Mutating a minibinder against a RelE-like toxin

The target is a putative RelE-like toxin protein from Escherichia coli.

Target sequence: MRYQVKFREDALKEWQKLDKAIQQQFAKKLKKCCDNPHIPSAKLRGIKDCYKIKLRASGFRLVYQVIDEQLIIAVVAVGKRERSDVYNLASERMR

Starting minibinder: SDREAEALKLEYMRLIFRLMMDDFSPGQKAAIRRQGDEIRRRLAEMLAAGRITPRMVENMESLL

Every structure and every effect on binding described here comes from computation rather than experiment.

The first step mutates the binder's Lys9 to Thr, in helix 1, and the modelled interaction gets stronger. Both side chains only graze the target's Gln16, so direct contact explains little. The benefit may be indirect, since the binder's Met13 now also rests against the target's Trp15. This design becomes the baseline for further mutations.

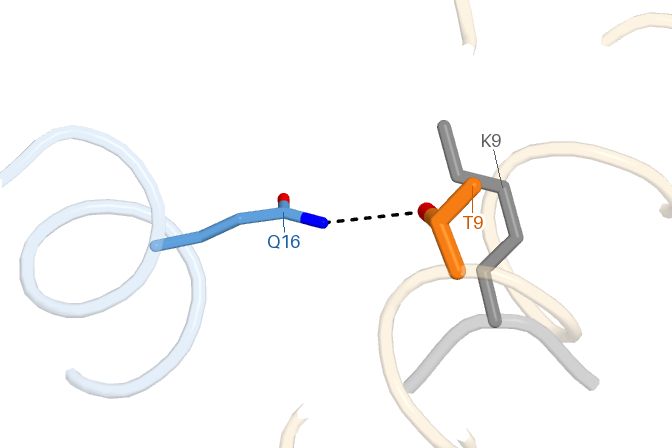
Lys9 to Thr beside the target's Gln16, with the old side chain gray, the new one orange and target residues blue. In every panel, a dashed line is a polar contact in that particular model; the description keeps to bonds found in a majority of the models.

Next come Thr9 to Met, Gly27 to Ala in helix 2 and Leu47 to Gly in a loop. Together they are predicted to strengthen binding, and all three enter the baseline. None of the new residues keeps in touch with the target, so none can be singled out. Elsewhere, Met13 leaves the target's Trp15, but Met20 gains contact with the target's Gln24, and Arg55 hydrogen-bonds to the target backbone at Gln16 and Leu18.

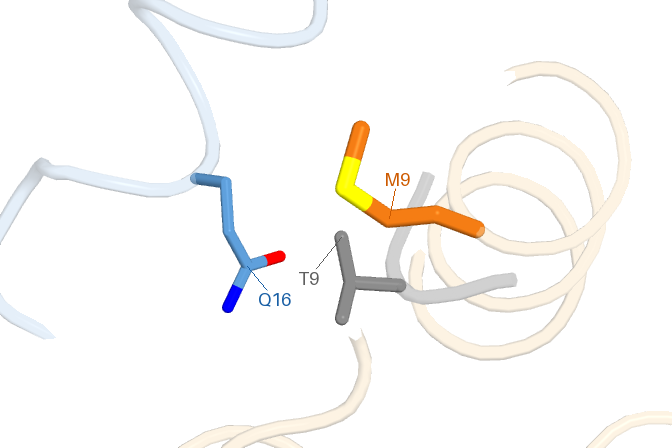
Thr9 to Met, shown with the target's Gln16.

Combining Met9 to Arg and Met21 to Ile in helix 1 with Gln35 to Arg in helix 2 is computed to be unfavorable. Neither arginine settles on the target. Ile21 keeps methionine's contacts with the target's Ala27, Leu30 and Lys31 and adds Val5. Although new polar contacts form elsewhere, Arg55 loses its hydrogen bonds, and the Met20 backbone loses its bond to the target's Lys31. Those losses may outweigh the gains, and the baseline stands.

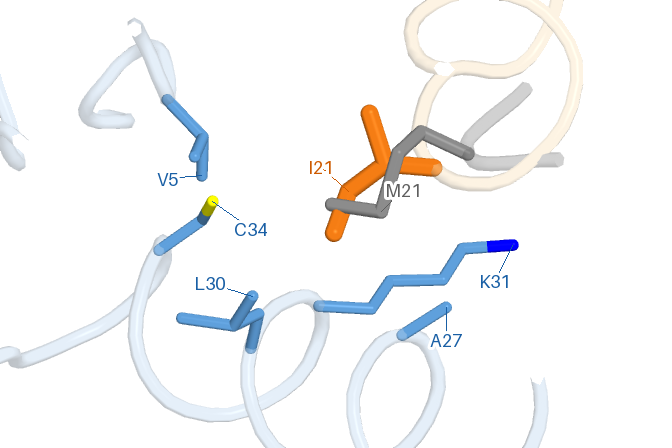
Met21 to Ile among the target's Val5, Ala27, Leu30 and Lys31.

Asn59 to Lys, in the binder's helix 3, is predicted to weaken binding. Asparagine only brushes the target's Gln16, Lys20 and Gln23, whereas lysine hydrogen-bonds to Gln23 and the backbone of Gln16 and Leu18. Meanwhile the binder's Arg55 trades the target's Gln16 for Lys17 and Asp19, and Met20 leaves the target's Gln24. The contacts give no clear explanation, though a positive charge near the target's Lys20 could be costly. Asn59 stays.

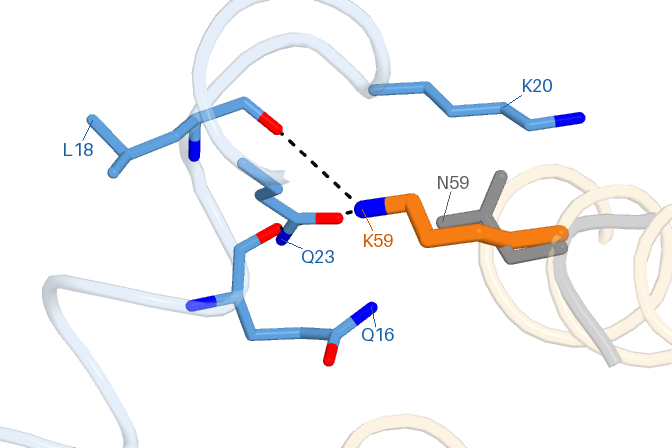
Asn59 to Lys with the target's Gln16, Leu18, Lys20 and Gln23.

With Met20 to Leu and Met21 to Asp in helix 1, plus Ser62 to Asp in helix 3, the modelled interaction gets much weaker. In the baseline, Met20 lies against the target's Gln23 and Gln24, Met21 covers the target's Ala27 and Leu30, and Ser62 hydrogen-bonds to the target's Lys20. The mutant cannot be placed reliably, so its contacts are unknown. Burying a charged aspartate against nonpolar residues is one plausible problem, but any of the three could contribute. All are dropped.

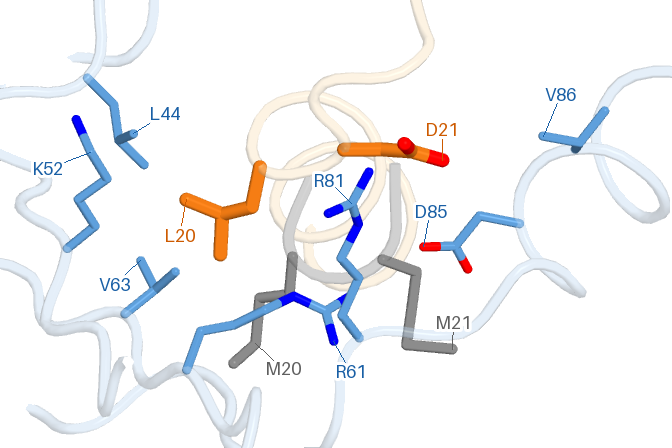
Met20 to Leu and Met21 to Asp, with the old binder laid onto the new pose, near target residues including Leu44, Lys52, Arg61 and Arg81.

The next step makes three mutations along helix 1: Leu10 to Tyr, Met13 to Ile and Met21 to Gln. It is predicted to be very harmful and is not kept. Leu10 normally sits against the target's Glu9, Leu12 and Lys13, and Met13 against the target's Leu12 and Gln16. A bulkier ring, a branched side chain and a polar amide could each disturb this helix face, but there is no trustworthy structure to show which does.

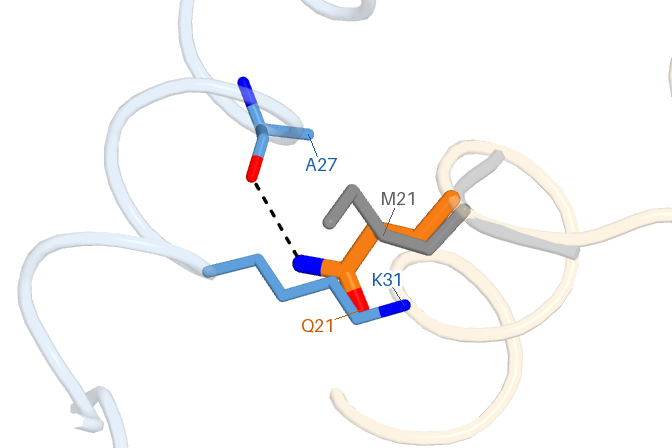
Met21 to Gln near the target's Ala27 and Lys31, with the old binder laid onto the new pose.

A design carrying Met13 to Gly, Met21 to Ile and Asn59 to His is predicted to bind worse. Glycine has no side chain to cover the target's Leu12, hardly reaches Gln16 and tends to destabilize helices. Ile21 retains methionine's partners, and His59 leans on the target's Lys20. However, the binder's Glu6 loses its salt bridge to the target's Lys13, and the Met20 backbone bond disappears again. Looser packing along helix 1 is a reasonable guess at the cause. The baseline is unchanged.

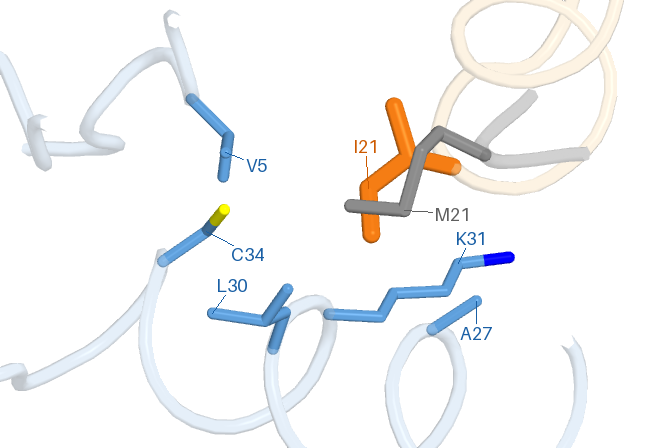
Met21 to Ile, drawn with the target's Val5, Ala27, Leu30, Lys31 and Cys34.

On its own, Met20 to Gln is predicted to be harmless, with no clear gain. Methionine's packing against the target's Gln23 and Gln24 and its backbone bond to Lys31 give way to hydrogen bonds with the target's Trp15 and Gln23. This partly polar site apparently accepts either arrangement from a side chain of similar length. The baseline keeps Met20.

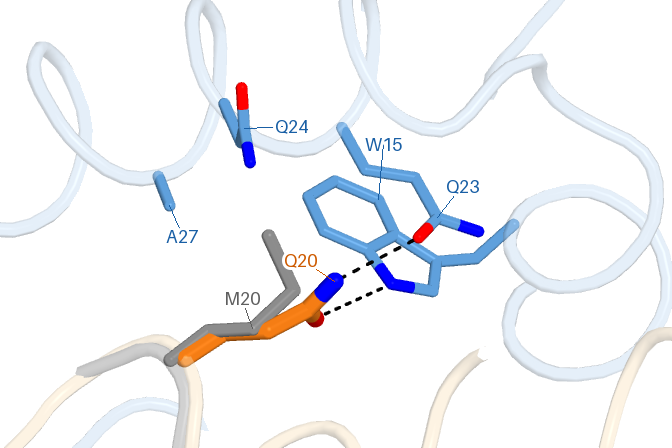
Met20 to Gln beside the target's Trp15, Gln23, Gln24 and Ala27.

Met21 to Ile, Ser25 to Thr in a loop and Asn59 to Gln together leave the modelled interaction about the same. Ile21 exchanges the target's Ala27 for Val5, and position 25 has no lasting contact either way. Gln59 hydrogen-bonds to the target's Gln16 and Gln23 and touches Lys20. Among other shifts, the binder's Asp23 gains a salt bridge to the target's Lys31, while its Met20 and Ser62 lose their hydrogen bonds. Gains and losses seem to balance, and nothing is carried forward.

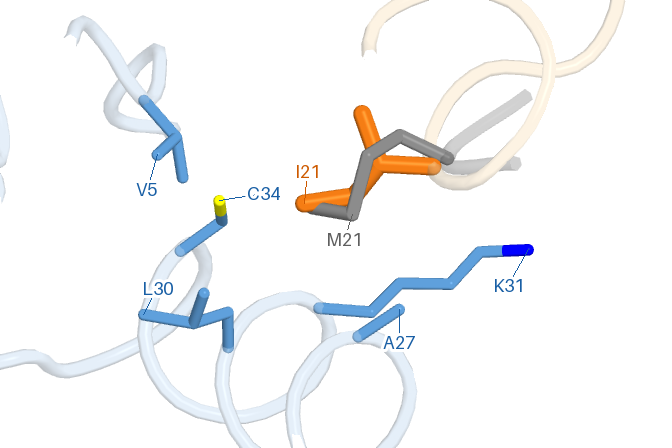
Met21 to Ile and the target's Val5, Ala27, Leu30 and Lys31.

Mutating Glu6 to Asp, early in the binder's helix 1, is computed to be unfavorable. Glutamate forms a salt bridge with the target's Lys13, despite lying near the like-charged Glu9. Aspartate has the same charge but is one carbon shorter, and scarcely meets that lysine. Reach therefore seems to matter, and a new salt bridge from the binder's Asp22 to the target's Arg2 does not compensate. Glu6 remains.

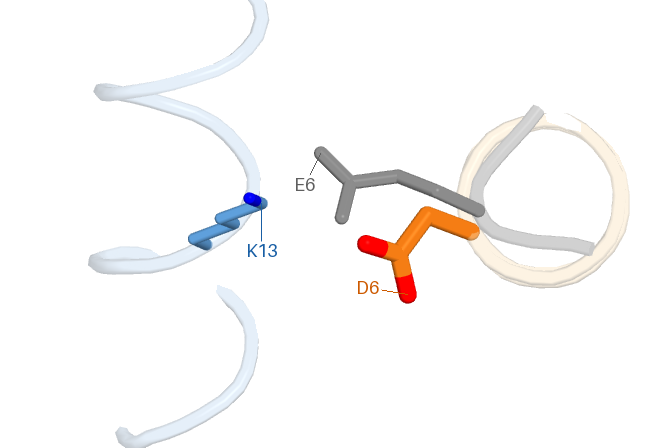
Glu6 to Asp with the target's Lys13.

The following step pairs Arg14 to Tyr and Ile16 to His in helix 1 with Arg55 to Leu in helix 3. Predicted binding is essentially unchanged. Where Arg14 rests on the target's Leu12, tyrosine lies against the target's Phe7 and hydrogen-bonds to the backbone of Val5. Position 16 stays at the fringe, and Leu55 cannot make arginine's side-chain hydrogen bonds. The tyrosine contacts may offset that loss, though the effects cannot be separated. The baseline holds.

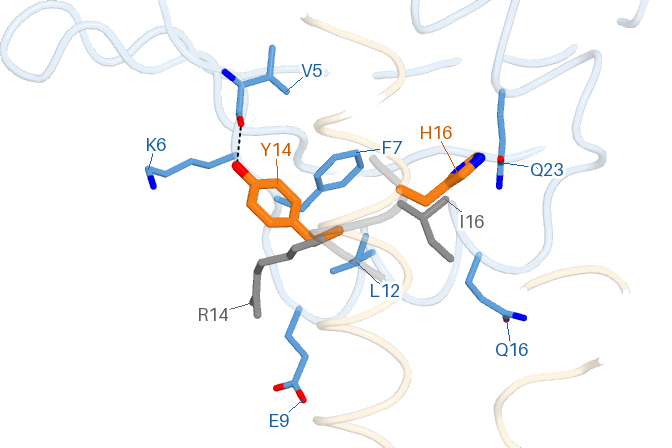
Arg14 to Tyr and Ile16 to His with target residues including Val5, Phe7, Leu12, Gln16 and Gln23.

Met13 to Tyr, Phe17 to Tyr and Ser62 to Pro are together predicted to weaken binding severely, and are discarded. Phe17, in the binder's helix 1, normally nestles among the target's Val5, Phe7 and Trp15, a hydrophobic patch where an added hydroxyl could be hard to bury. Tyr13 might also crowd the interface, and proline can disrupt helix 3. With no dependable model of the complex, these remain possibilities.

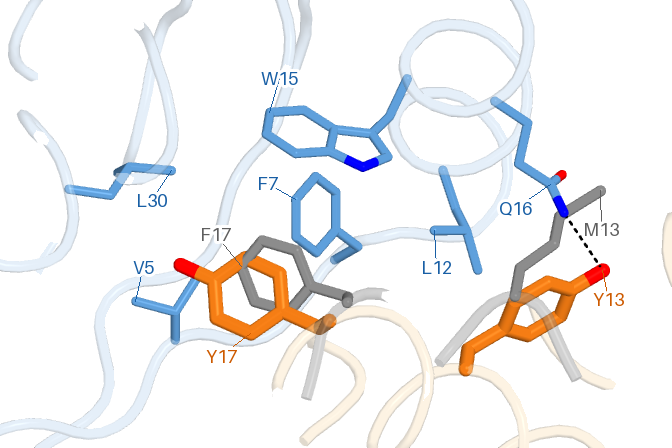
Phe17 to Tyr and Met13 to Tyr with the target's Val5, Phe7, Leu12, Trp15, Gln16 and Leu30.

Another step introduces Arg14 to Met, Met21 to Trp and Arg55 to Trp, and the design is predicted to bind far worse. Its position on the target is uncertain. Tryptophan may be too large for Met21's place by the target's Ala27, Leu30 and Lys31, while replacing the arginines puts their contacts with the target's Leu12 and backbone at risk. None of these mutations is retained.

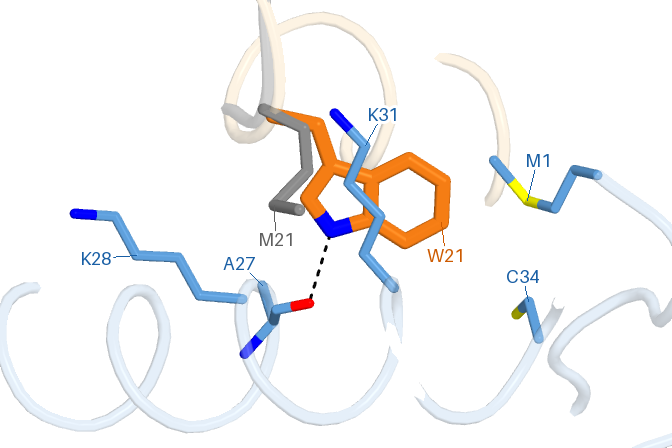
Met21 to Trp near the target's Met1, Ala27, Lys28, Lys31 and Cys34, with the old binder laid onto the new pose.

Asn59 to Gln, this time alone, is predicted to be helpful and joins the baseline. An extra carbon appears to bring the amide within hydrogen-bonding reach of the target's Gln16 and Gln23, without lysine's charge. Met20 also gains contact with the target's Trp15, although Ser62 lets go of the target's Lys20. Since the same mutation gives no computed gain alongside Ile21 and Thr25, one or both of those probably cancel its benefit.

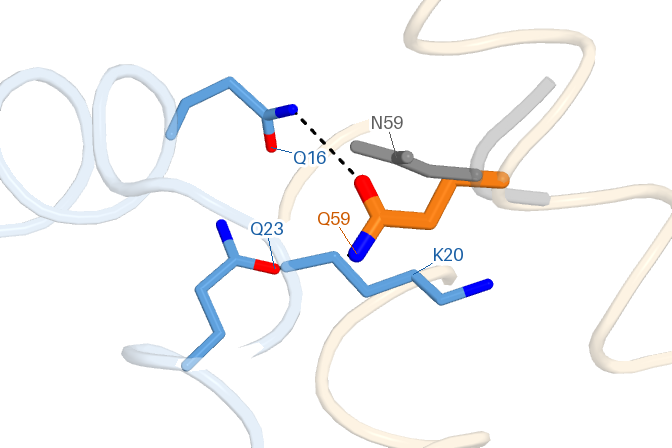
Asn59 to Gln beside the target's Gln16, Lys20 and Gln23.

Against this new baseline, Arg14 to Ser is computed to be highly unfavorable, so arginine stays. Serine is probably too short to replace its packing against the target's Leu12, and it supports helices less well. That would fit the earlier tolerance of the large tyrosine, but the mutant has no reliable placement, and the known contact hardly explains so large an effect.

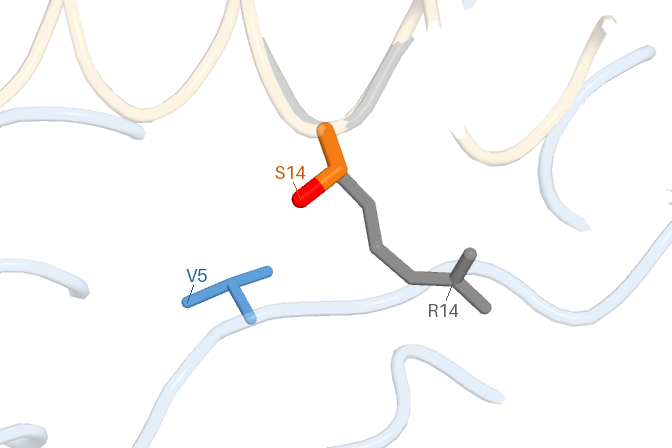
Arg14 to Ser near the target's Val5, with the old binder laid onto the new pose.

The best design overall carries Lys9 to Met, Gly27 to Ala, Leu47 to Gly and Asn59 to Gln. It is predicted to bind far better than the start, and its interface is modelled with confidence.

Final sequence: SDREAEALMLEYMRLIFRLMMDDFSPAQKAAIRRQGDEIRRRLAEMGAAGRITPRMVEQMESLL

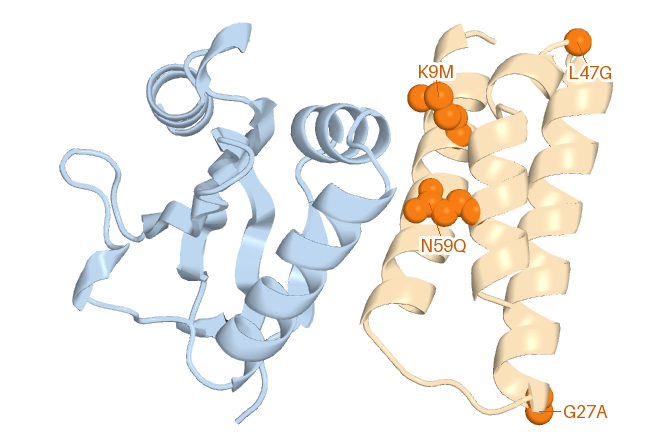
The whole final complex, with the target pale blue, the binder pale orange and side chains that differ from the start as orange spheres.

For this target, the predictions favor a largely hydrophobic face on the binder's helix 1. Leu10, Met13 and Arg14 surround the target's Leu12, Phe17 meets the target's Val5, Phe7 and Trp15, and Met21 covers the target's Ala27, Leu30 and Lys31. Position 14 appears to need a large side chain, while position 20 accepts methionine or glutamine.

Around that face, they favor polar side chains with enough reach: glutamate at position 6 for the target's Lys13, and neutral glutamine at 59 for the target's Gln16 and Gln23. The binder's Met56 and Arg55 also engage that Gln16, although the arginine is replaceable in one combination.

The clearest things to avoid, by these predictions, are aspartate at 6, serine at 14 and lysine at 59. Replacing the binder's Leu10, Met13, Phe17 or Met21 also looks risky, especially with a charged, polar or very bulky residue at 21, but that evidence comes only from combined mutations.